The target was an alpha/beta hydrolase family protein from Bacillaceae.

Target sequence: MLTSLSEKQFAEDVQTVIDSILVKKSYANYVFTAKSIGTIALSQLLANRHYKDAKAIWLTPLLQRSDVYDGLLNCRHQGMCFIGDEDPCYIEEKLHPLKLNQKLTLHLIPGANHSLDQHHHAVDSIDILKDVIGKIDDFL

Starting minibinder: MSKETKKLLIKALEKAFKDKDTLDIVADGLKFEAITPDGKRFEVTADNIDPDDFLQGSDELPIIIE

Computed backbone of the complex, before any changes:
């Protein structure tokens, strides 16, 4: 399928950039943070054995996509996932199996949309951002 | 994510990893940034990728992109 080739090229472009950095210096640790469409690339990059000890942060993942959902479901990396229950990508029945992945900490944010905020509710949106950043800081 | 949320997230990551020999890779849409512990950023945009190809890979529900 054409979509499968495009997804592979997407991850390869990211890997090419990472490789150019690694020519100059190696690193002991990797952290991947991906939001929305970026979670497609994350699901493929984490399969690379060079990143076996990486941590993953999944923001508003595209749960409607089987590659993203399977990436979260079968992820062997320590991971943290944030998604709002007002996000169109939120699929309640898919969250049940994801909660069983002991490597993955799931945060369902009440009232949050695909931007991890609440339209027209500035204070609530600031509270969400503070909570997300605080949890990420503790995780890392 | 909104521009402001991304800015705060990246700032938190830089502070948390400044002394930890860690490479941070942040992907938002088709735009990628690799951030070194000393704060250098290497940016790539996947320009030869049609985002509609990723939407067509979605079999069950429409994707809403903000």
């Amino acid at each position: 399928m054409l979509t499968s080739l495009s997804e592979k090229q997407f991850a390869e472009d990211v890997q090419t950039v990472i490789d150019s950095i690694l020519v100059k210096k190696s690193y002991a640790n990797y952290v991947f943070t991906a939001k929305s469409i970026g979670t497609i690339a994350l699901s493929q990059l984490l399969a690379n054995r060079h990143y076996k000890d990486a941590k993953a942060i999944w923001l508003t993942p595209l749960l409607q996509r089987s590659d993203v959902y399977d990436g979260l479901l079968n992820c062997r990396h320590q991971g943290m996932c944030f998604i709002g229950d007002e996000d169109p990508c939120y699929i309640e029945e898919k969250l049940h199996p994801l909660k069983l992945n002991q490597k993955l900490t799931l945060h369902l944010i009440p009232g949050a949309n695909h931007s991890l905020d609440q339209h027209h509710h500035a204070v609530d949106s600031i509270d969400i951002l503070k909570d997300v950043i605080g949890k990420i800081d503790d995780f890392l | 994510m909104s521009k402001e949320t991304k800015k705060l997230l990246i700032k938190a990551l830089e502070k948390a990893f400044k002394d930890k020999d860690t490479l941070d890779i942040v992907a938002d849409g088709l735009k990628f940034e690799a951030i070194t512990p000393d704060g250098k950023r290497f940016e790539v945009t996947a320009d030869n990728i049609d985002p509609d190809d990723f939407l067509q890979g979605s079999d069950e529900l429409p994707i809403i992109i903000e």

Every structure and outcome here reflects how a prediction model saw the interface, and none was measured in a lab.

## Trial 1: E4F/F54L

E4F/F54L was predicted to bind better than the starting design and became the current lead. In the binder's first helix, E4 had no stable contact, whereas F4 grazed target L129. In the second helix, the smaller L54 kept the packing against target F10 and I40 and the backbone hydrogen bond to R65, but gave up S6, E7 and I37. Either a more hydrophobic position 4 or an easier fit at 54 could have helped.

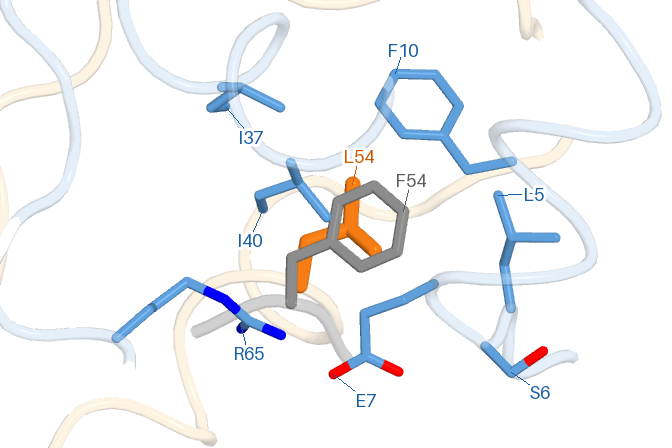
F54L beside target F10, I37, I40 and R65, with the old side chain in gray, the new one in orange and target residues in blue. The close-ups each come from a single predicted structure, whose polar contacts are dashed; only those that persist from model to model count as bonds in the text.

## Trial 2: L13A/L23Y/D53E/L55F

Computed binding went down sharply with L13A/L23Y/D53E/L55F, and the variant could not be placed reliably. Binder L13, D53 and L55 had made only glancing contacts. L23, in the first strand, had rested against target I21, Y27 and Y30 while its backbone paired with N29 and V31. A bulky tyrosine may not have fitted there, although the other substitutions could also be responsible.

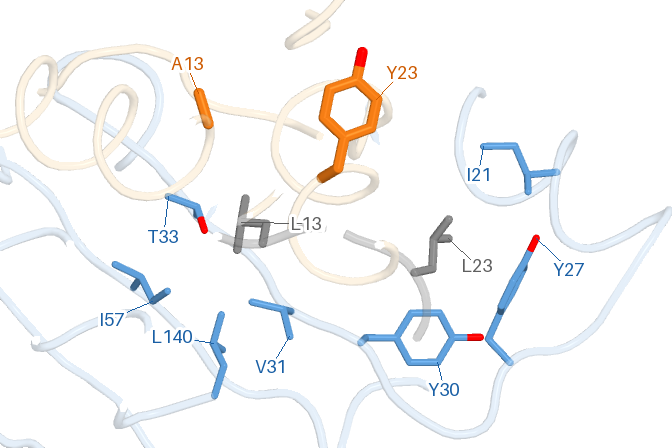
L23Y and L13A laid onto the earlier pose, near target I21, Y27, Y30, T33, I57 and L140.

## Trial 3: D24I

D24I alone made a far better predicted binder and was carried forward. This first-strand position went from brushing target V31 to packing against it. Isoleucine favors strand geometry and suits a hydrophobic neighbor better than a charged aspartate does, which probably explains the gain. The binder's first helix also adjusted: L8, L13 and K15 picked up target I133, I136 and D137, respectively, while binder A16 lost target L140.

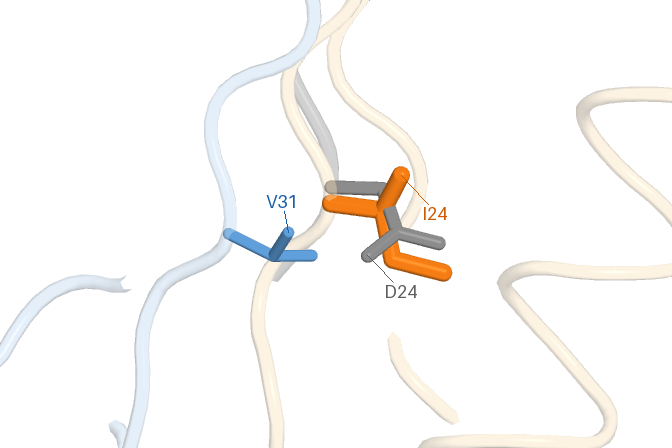
D24I next to target V31.

## Trial 4: V26A/L30F/S58N/D59L

V26A/L30F/S58N/D59L was computed to be strongly unfavorable and was dropped. In the binder's loops, F30 retained target I37 but lost F10, N58 let go of target Q64, and L59 only skimmed target H114. Strand position 26 stayed in marginal contact with target T33. The pose shifted, and the first helix lost contacts with target T33, I136 and D137, so the damage may have been spread across the interface.

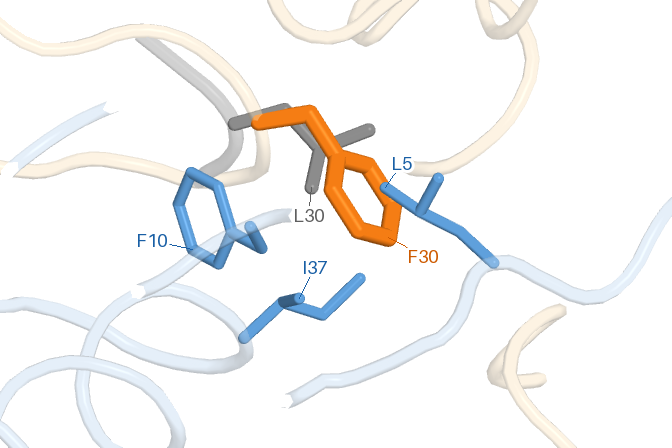
L30F with target L5, F10 and I37.

## Trial 5: L13E/F32L/S58F/I63P

L13E/F32L/S58F/I63P was a poorer predicted binder than the current lead. Binder E13 lost target I136, as might be expected when a charge replaces a hydrophobic side chain. In the second strand, L32 held target V14 and V17 but no longer reached I18. In the shifted pose, loop residue F58 added target L62 and R65, P63 traded target Q64 for H114, and binder F4 found new packing. These gains apparently did not cover the losses.

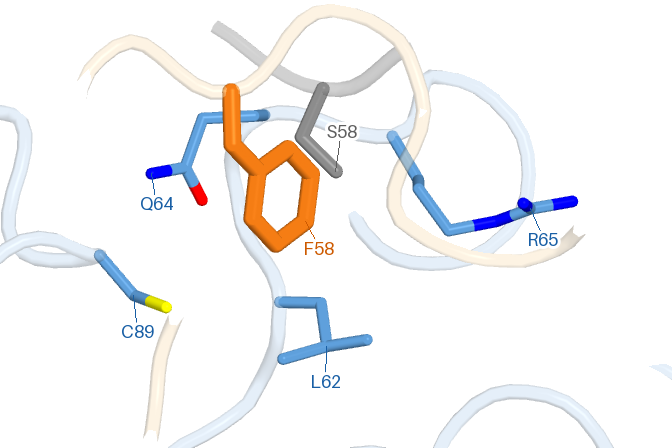
S58F among target L62, Q64, R65 and C89, with the old binder laid onto the new pose.

## Trial 6: I24V

With I24V, computed binding went up, giving a new current lead. Valine is also beta-branched and suited to a strand, but is shorter and only grazed target V31. The benefit may have come from the binder's first helix, where K15 and K18 gained hydrogen bonds to the backbones of target D137 and L140, respectively, and K15 also settled against L140. Meanwhile, binder L9 and L13 lost target I136, and binder F17 lost target V31.

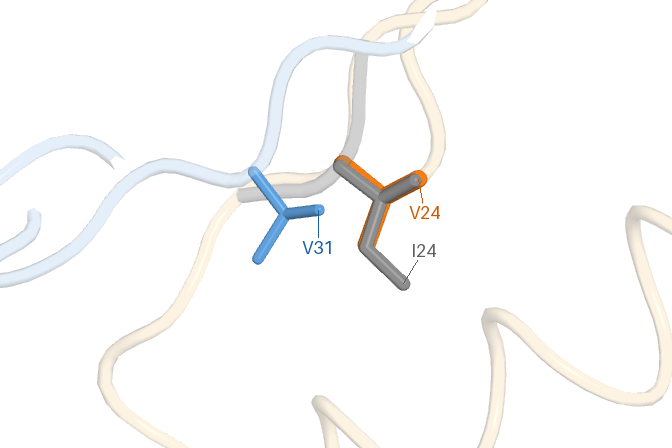
I24V beside target V31.

## Trial 7: D19H/P37F

D19H/P37F was predicted to diminish binding greatly. Both loop residues had contacted the target, D19 through a hydrogen bond to its N29 and P37 by lying against its Y27. Afterward the pose moved: H19 made a backbone hydrogen bond to target K35, F37 had no lasting partner, and binder K15 lost target D137 and L140. Removing a proline may have loosened its loop, but this pair did not separate the two effects.

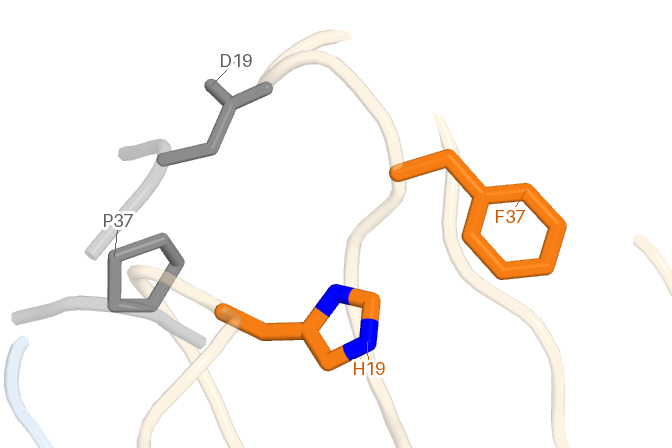
D19H and P37F, with the old binder laid onto the new pose and no target residue close enough to draw.

## Trial 8: V24I/A27I/A46F/N48H

V24I/A27I/A46F/N48H was predicted to boost binding, and all four substitutions entered the current lead. Binder loop residue A46 had reached only target F10, whereas F46 covered F10, D13, V14 and V17 along one helix face. Nearby, H48 formed a hydrogen bond to target D13 where asparagine had no steady partner.

In the binder's first strand, I27 kept alanine's backbone pairing with target T33 and K35 and its packing on A34 and G38. The restored I24 touched target V31 only lightly. An aromatic ring over a largely hydrophobic patch, with a polar partner at its edge, is a plausible explanation, though no substitution was isolated.

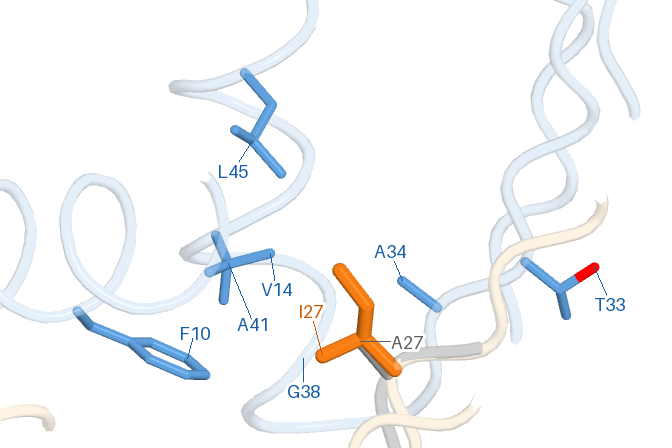
A27I surrounded by target F10, V14, T33, A34, G38, A41 and L45.

## Trial 9: L23I/F32L/F42Y/F46A

The L23I/F32L/F42Y/F46A variant was predicted to bind worse and was not kept. Binder I23 and third-strand Y42 preserved their predecessors' contacts. However, L32 lost target I18 and I21, and A46 lost target D13, V14 and V17. Thinner coverage of that helix seems the likeliest cause. F32L had also featured in the predicted decline in trial 5, again alongside other substitutions.

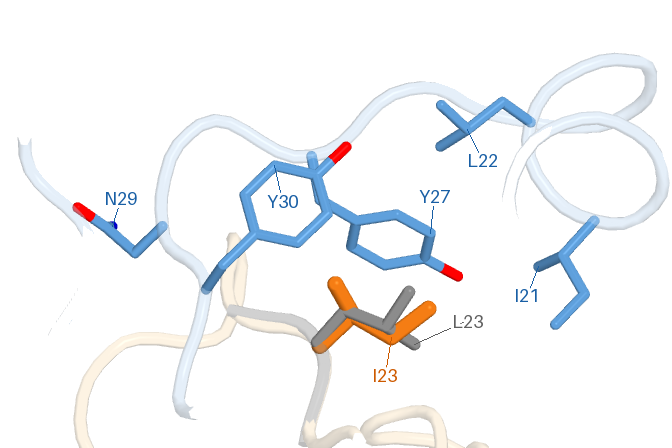
L23I with target I21, L22, Y27, N29 and Y30.

## Trial 10: I64F

I64F left computed binding essentially unchanged, and the current lead stayed. Neither side chain at this position in the binder's C-terminal loop held a stable contact with the target, so the ring presumably had little to contribute.

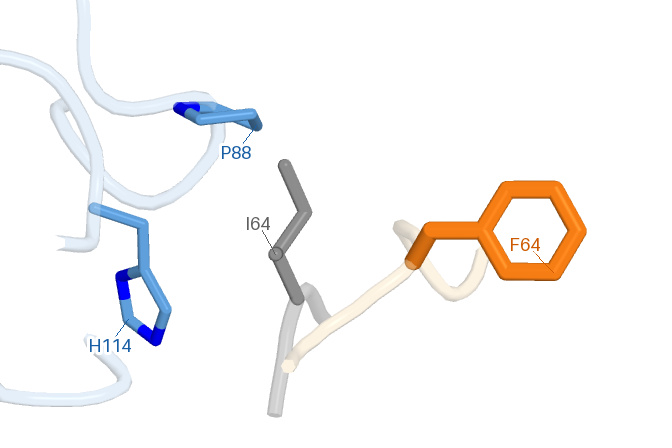
I64F with target P88 and H114.

## Trial 11: L30N

L30N was computed to be about neutral and was not adopted. The loop leucine had rested on target F10 and I37, and the polar asparagine kept neither contact. Binder L54 exchanged target S6, E7 and F10 for I37, while binder I49 gained target L5. This repacking may have compensated, or L30 may have contributed little. Either way, its lost F10 contact looked insufficient to explain trial 4.

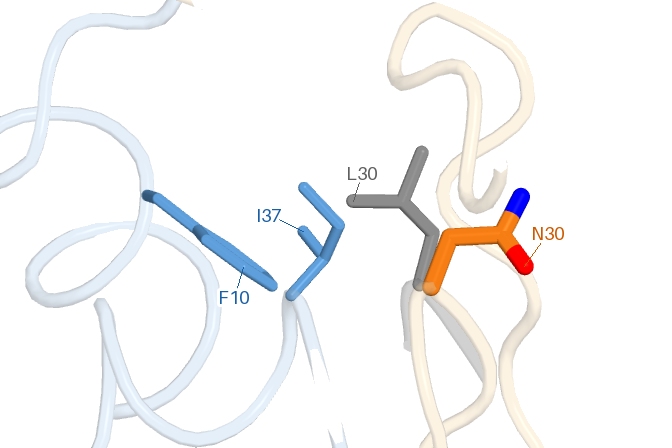
L30N near target F10 and I37.

## Trial 12: L13M/I27R/G29S/L54Q

L13M/I27R/G29S/L54Q gave a far poorer predicted binder, with no dependable placement on the target. Binder I27 and the following loop's G29 had made backbone hydrogen bonds spanning target T33, K35 and G38. Arginine would bring a long, charged side chain into that close fit, and serine might not support glycine's backbone shape. L54Q also put a polar group where leucine had met target F10 and I40, while L13M altered the residue facing target L140. Any of these could have contributed.

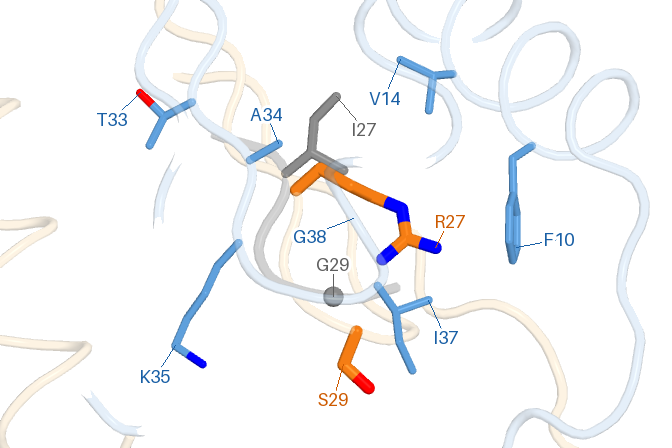
I27R and G29S with target F10, V14, T33, A34, K35, I37 and G38.

## Trial 13: D19L

Predicted binding held steady with D19L, which was not carried forward. By now binder D19 only brushed target N29. Leucine packed against that residue, but binder D21 lost a hydrogen bond and packing with target A28, possibly cancelling the gain. Aspartate at position 19 therefore looked dispensable in this design.

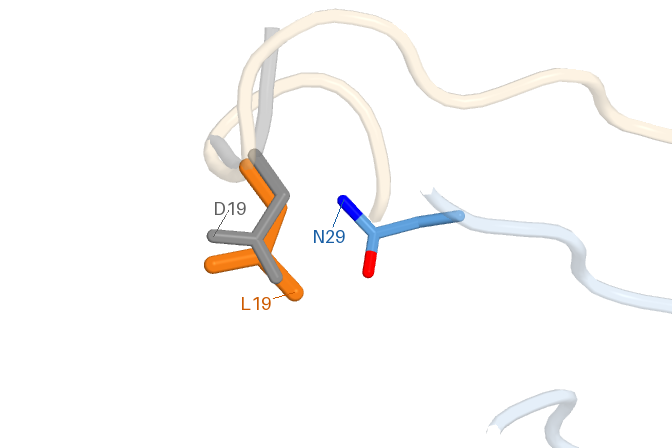
D19L beside target N29.

## Trial 14: F42Y

On its own, F42Y was predicted to bind about as well as the current lead, which was retained. The ring stayed on target I21 and also reached K24, suggesting room for a hydroxyl at this edge of the interface. That tolerance pointed toward the other substitutions as the cause of the outcome in trial 9.

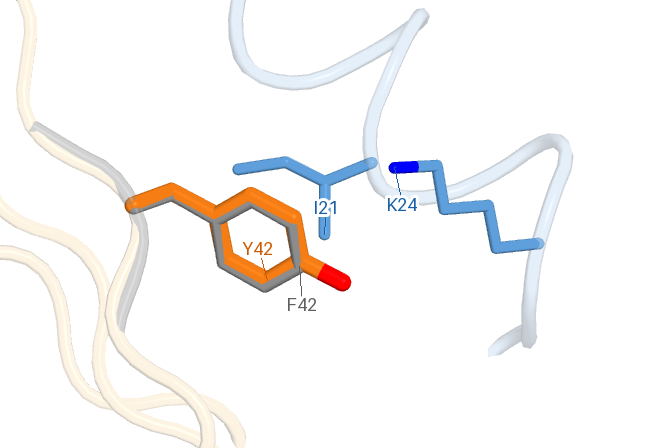
F42Y with target I21 and K24.

## Trial 15: F42Y/I64F

Combining F42Y/I64F made no appreciable difference to computed binding. Binder Y42 lay against target I21 just as phenylalanine had, and F64 again found no steady partner. Two individually neutral substitutions stayed neutral together, and neither was kept.

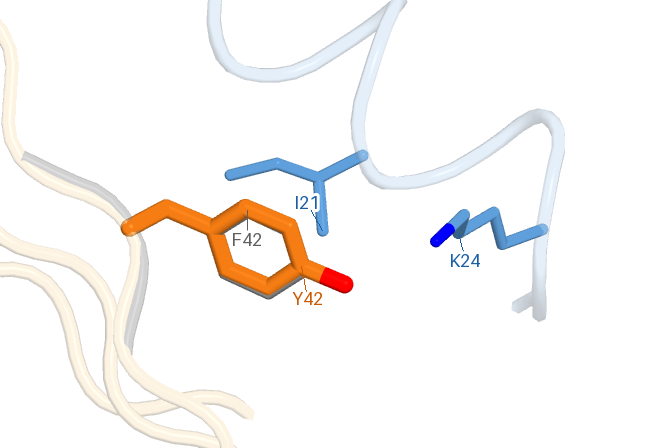
F42Y in the double variant, beside target I21 and K24.

## Trial 16: R41V/I64F

R41V/I64F was computed to be neither favorable nor unfavorable, leaving the current lead in place. Position 41, in the binder's third strand, had no consistent target contact as either arginine or valine. Binder F64 now grazed target P88, apparently too lightly to matter.

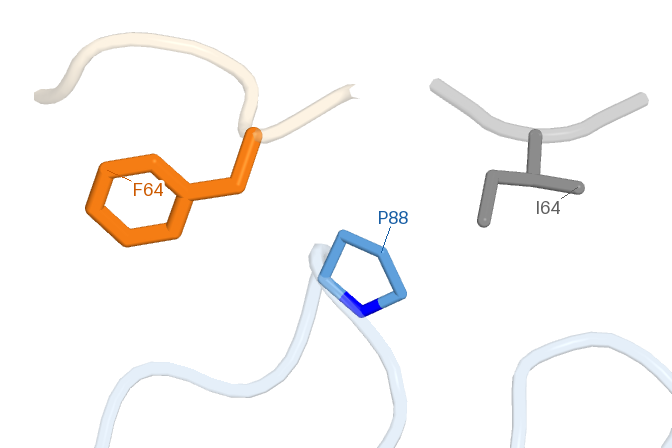
I64F near target P88, with the old binder laid onto the new pose.

## The best design and what the predictions favored

The best design came from trial 8 and carried E4F/D24I/A27I/A46F/N48H/F54L. It was predicted to bind far better than the starting design, with a confidently modelled interface.

Final sequence: MSKFTKKLLIKALEKAFKDKDTLIIVIDGLKFEAITPDGKRFEVTFDHIDPDDLLQGSDELPIIIE

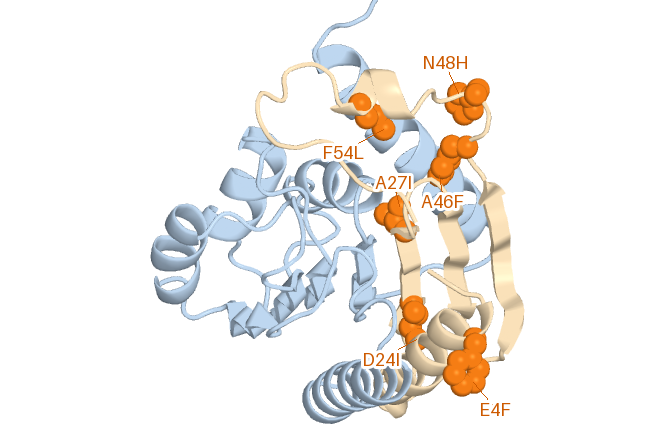
The whole final complex, with the target in pale blue, the binder in pale orange and side chains that differ from the start as orange spheres.

The predictions favored a binder whose residues 21 to 29 paired backbone to backbone along target A28 to G38. Aliphatic side chains suited binder positions 23, 25 and 27. The clearest single lesson was at position 24, where isoleucine was predicted to do far better than aspartate, and valine better still in a direct comparison, although the final design carried isoleucine.

They also favored hydrophobic coverage of target F10, V14, V17, I18 and I21. Binder F32 and F46 supplied much of it, supported by V44, I49, L54 and either phenylalanine or tyrosine at 42. Polar contacts bordered the interface, with binder H48 meeting target D13, and binder K15 and K18 meeting target D137 and L140. Much of this evidence came from grouped substitutions or from contacts alone.

The substitutions D19L, L30N, R41V and I64F offered no predicted gain. The changes to avoid, each tested only in combination, were smaller side chains at binder positions 32 and 46, charged or polar replacements at 13, 27 and 54, a bulky ring at 23, and the loss of G29 or P37.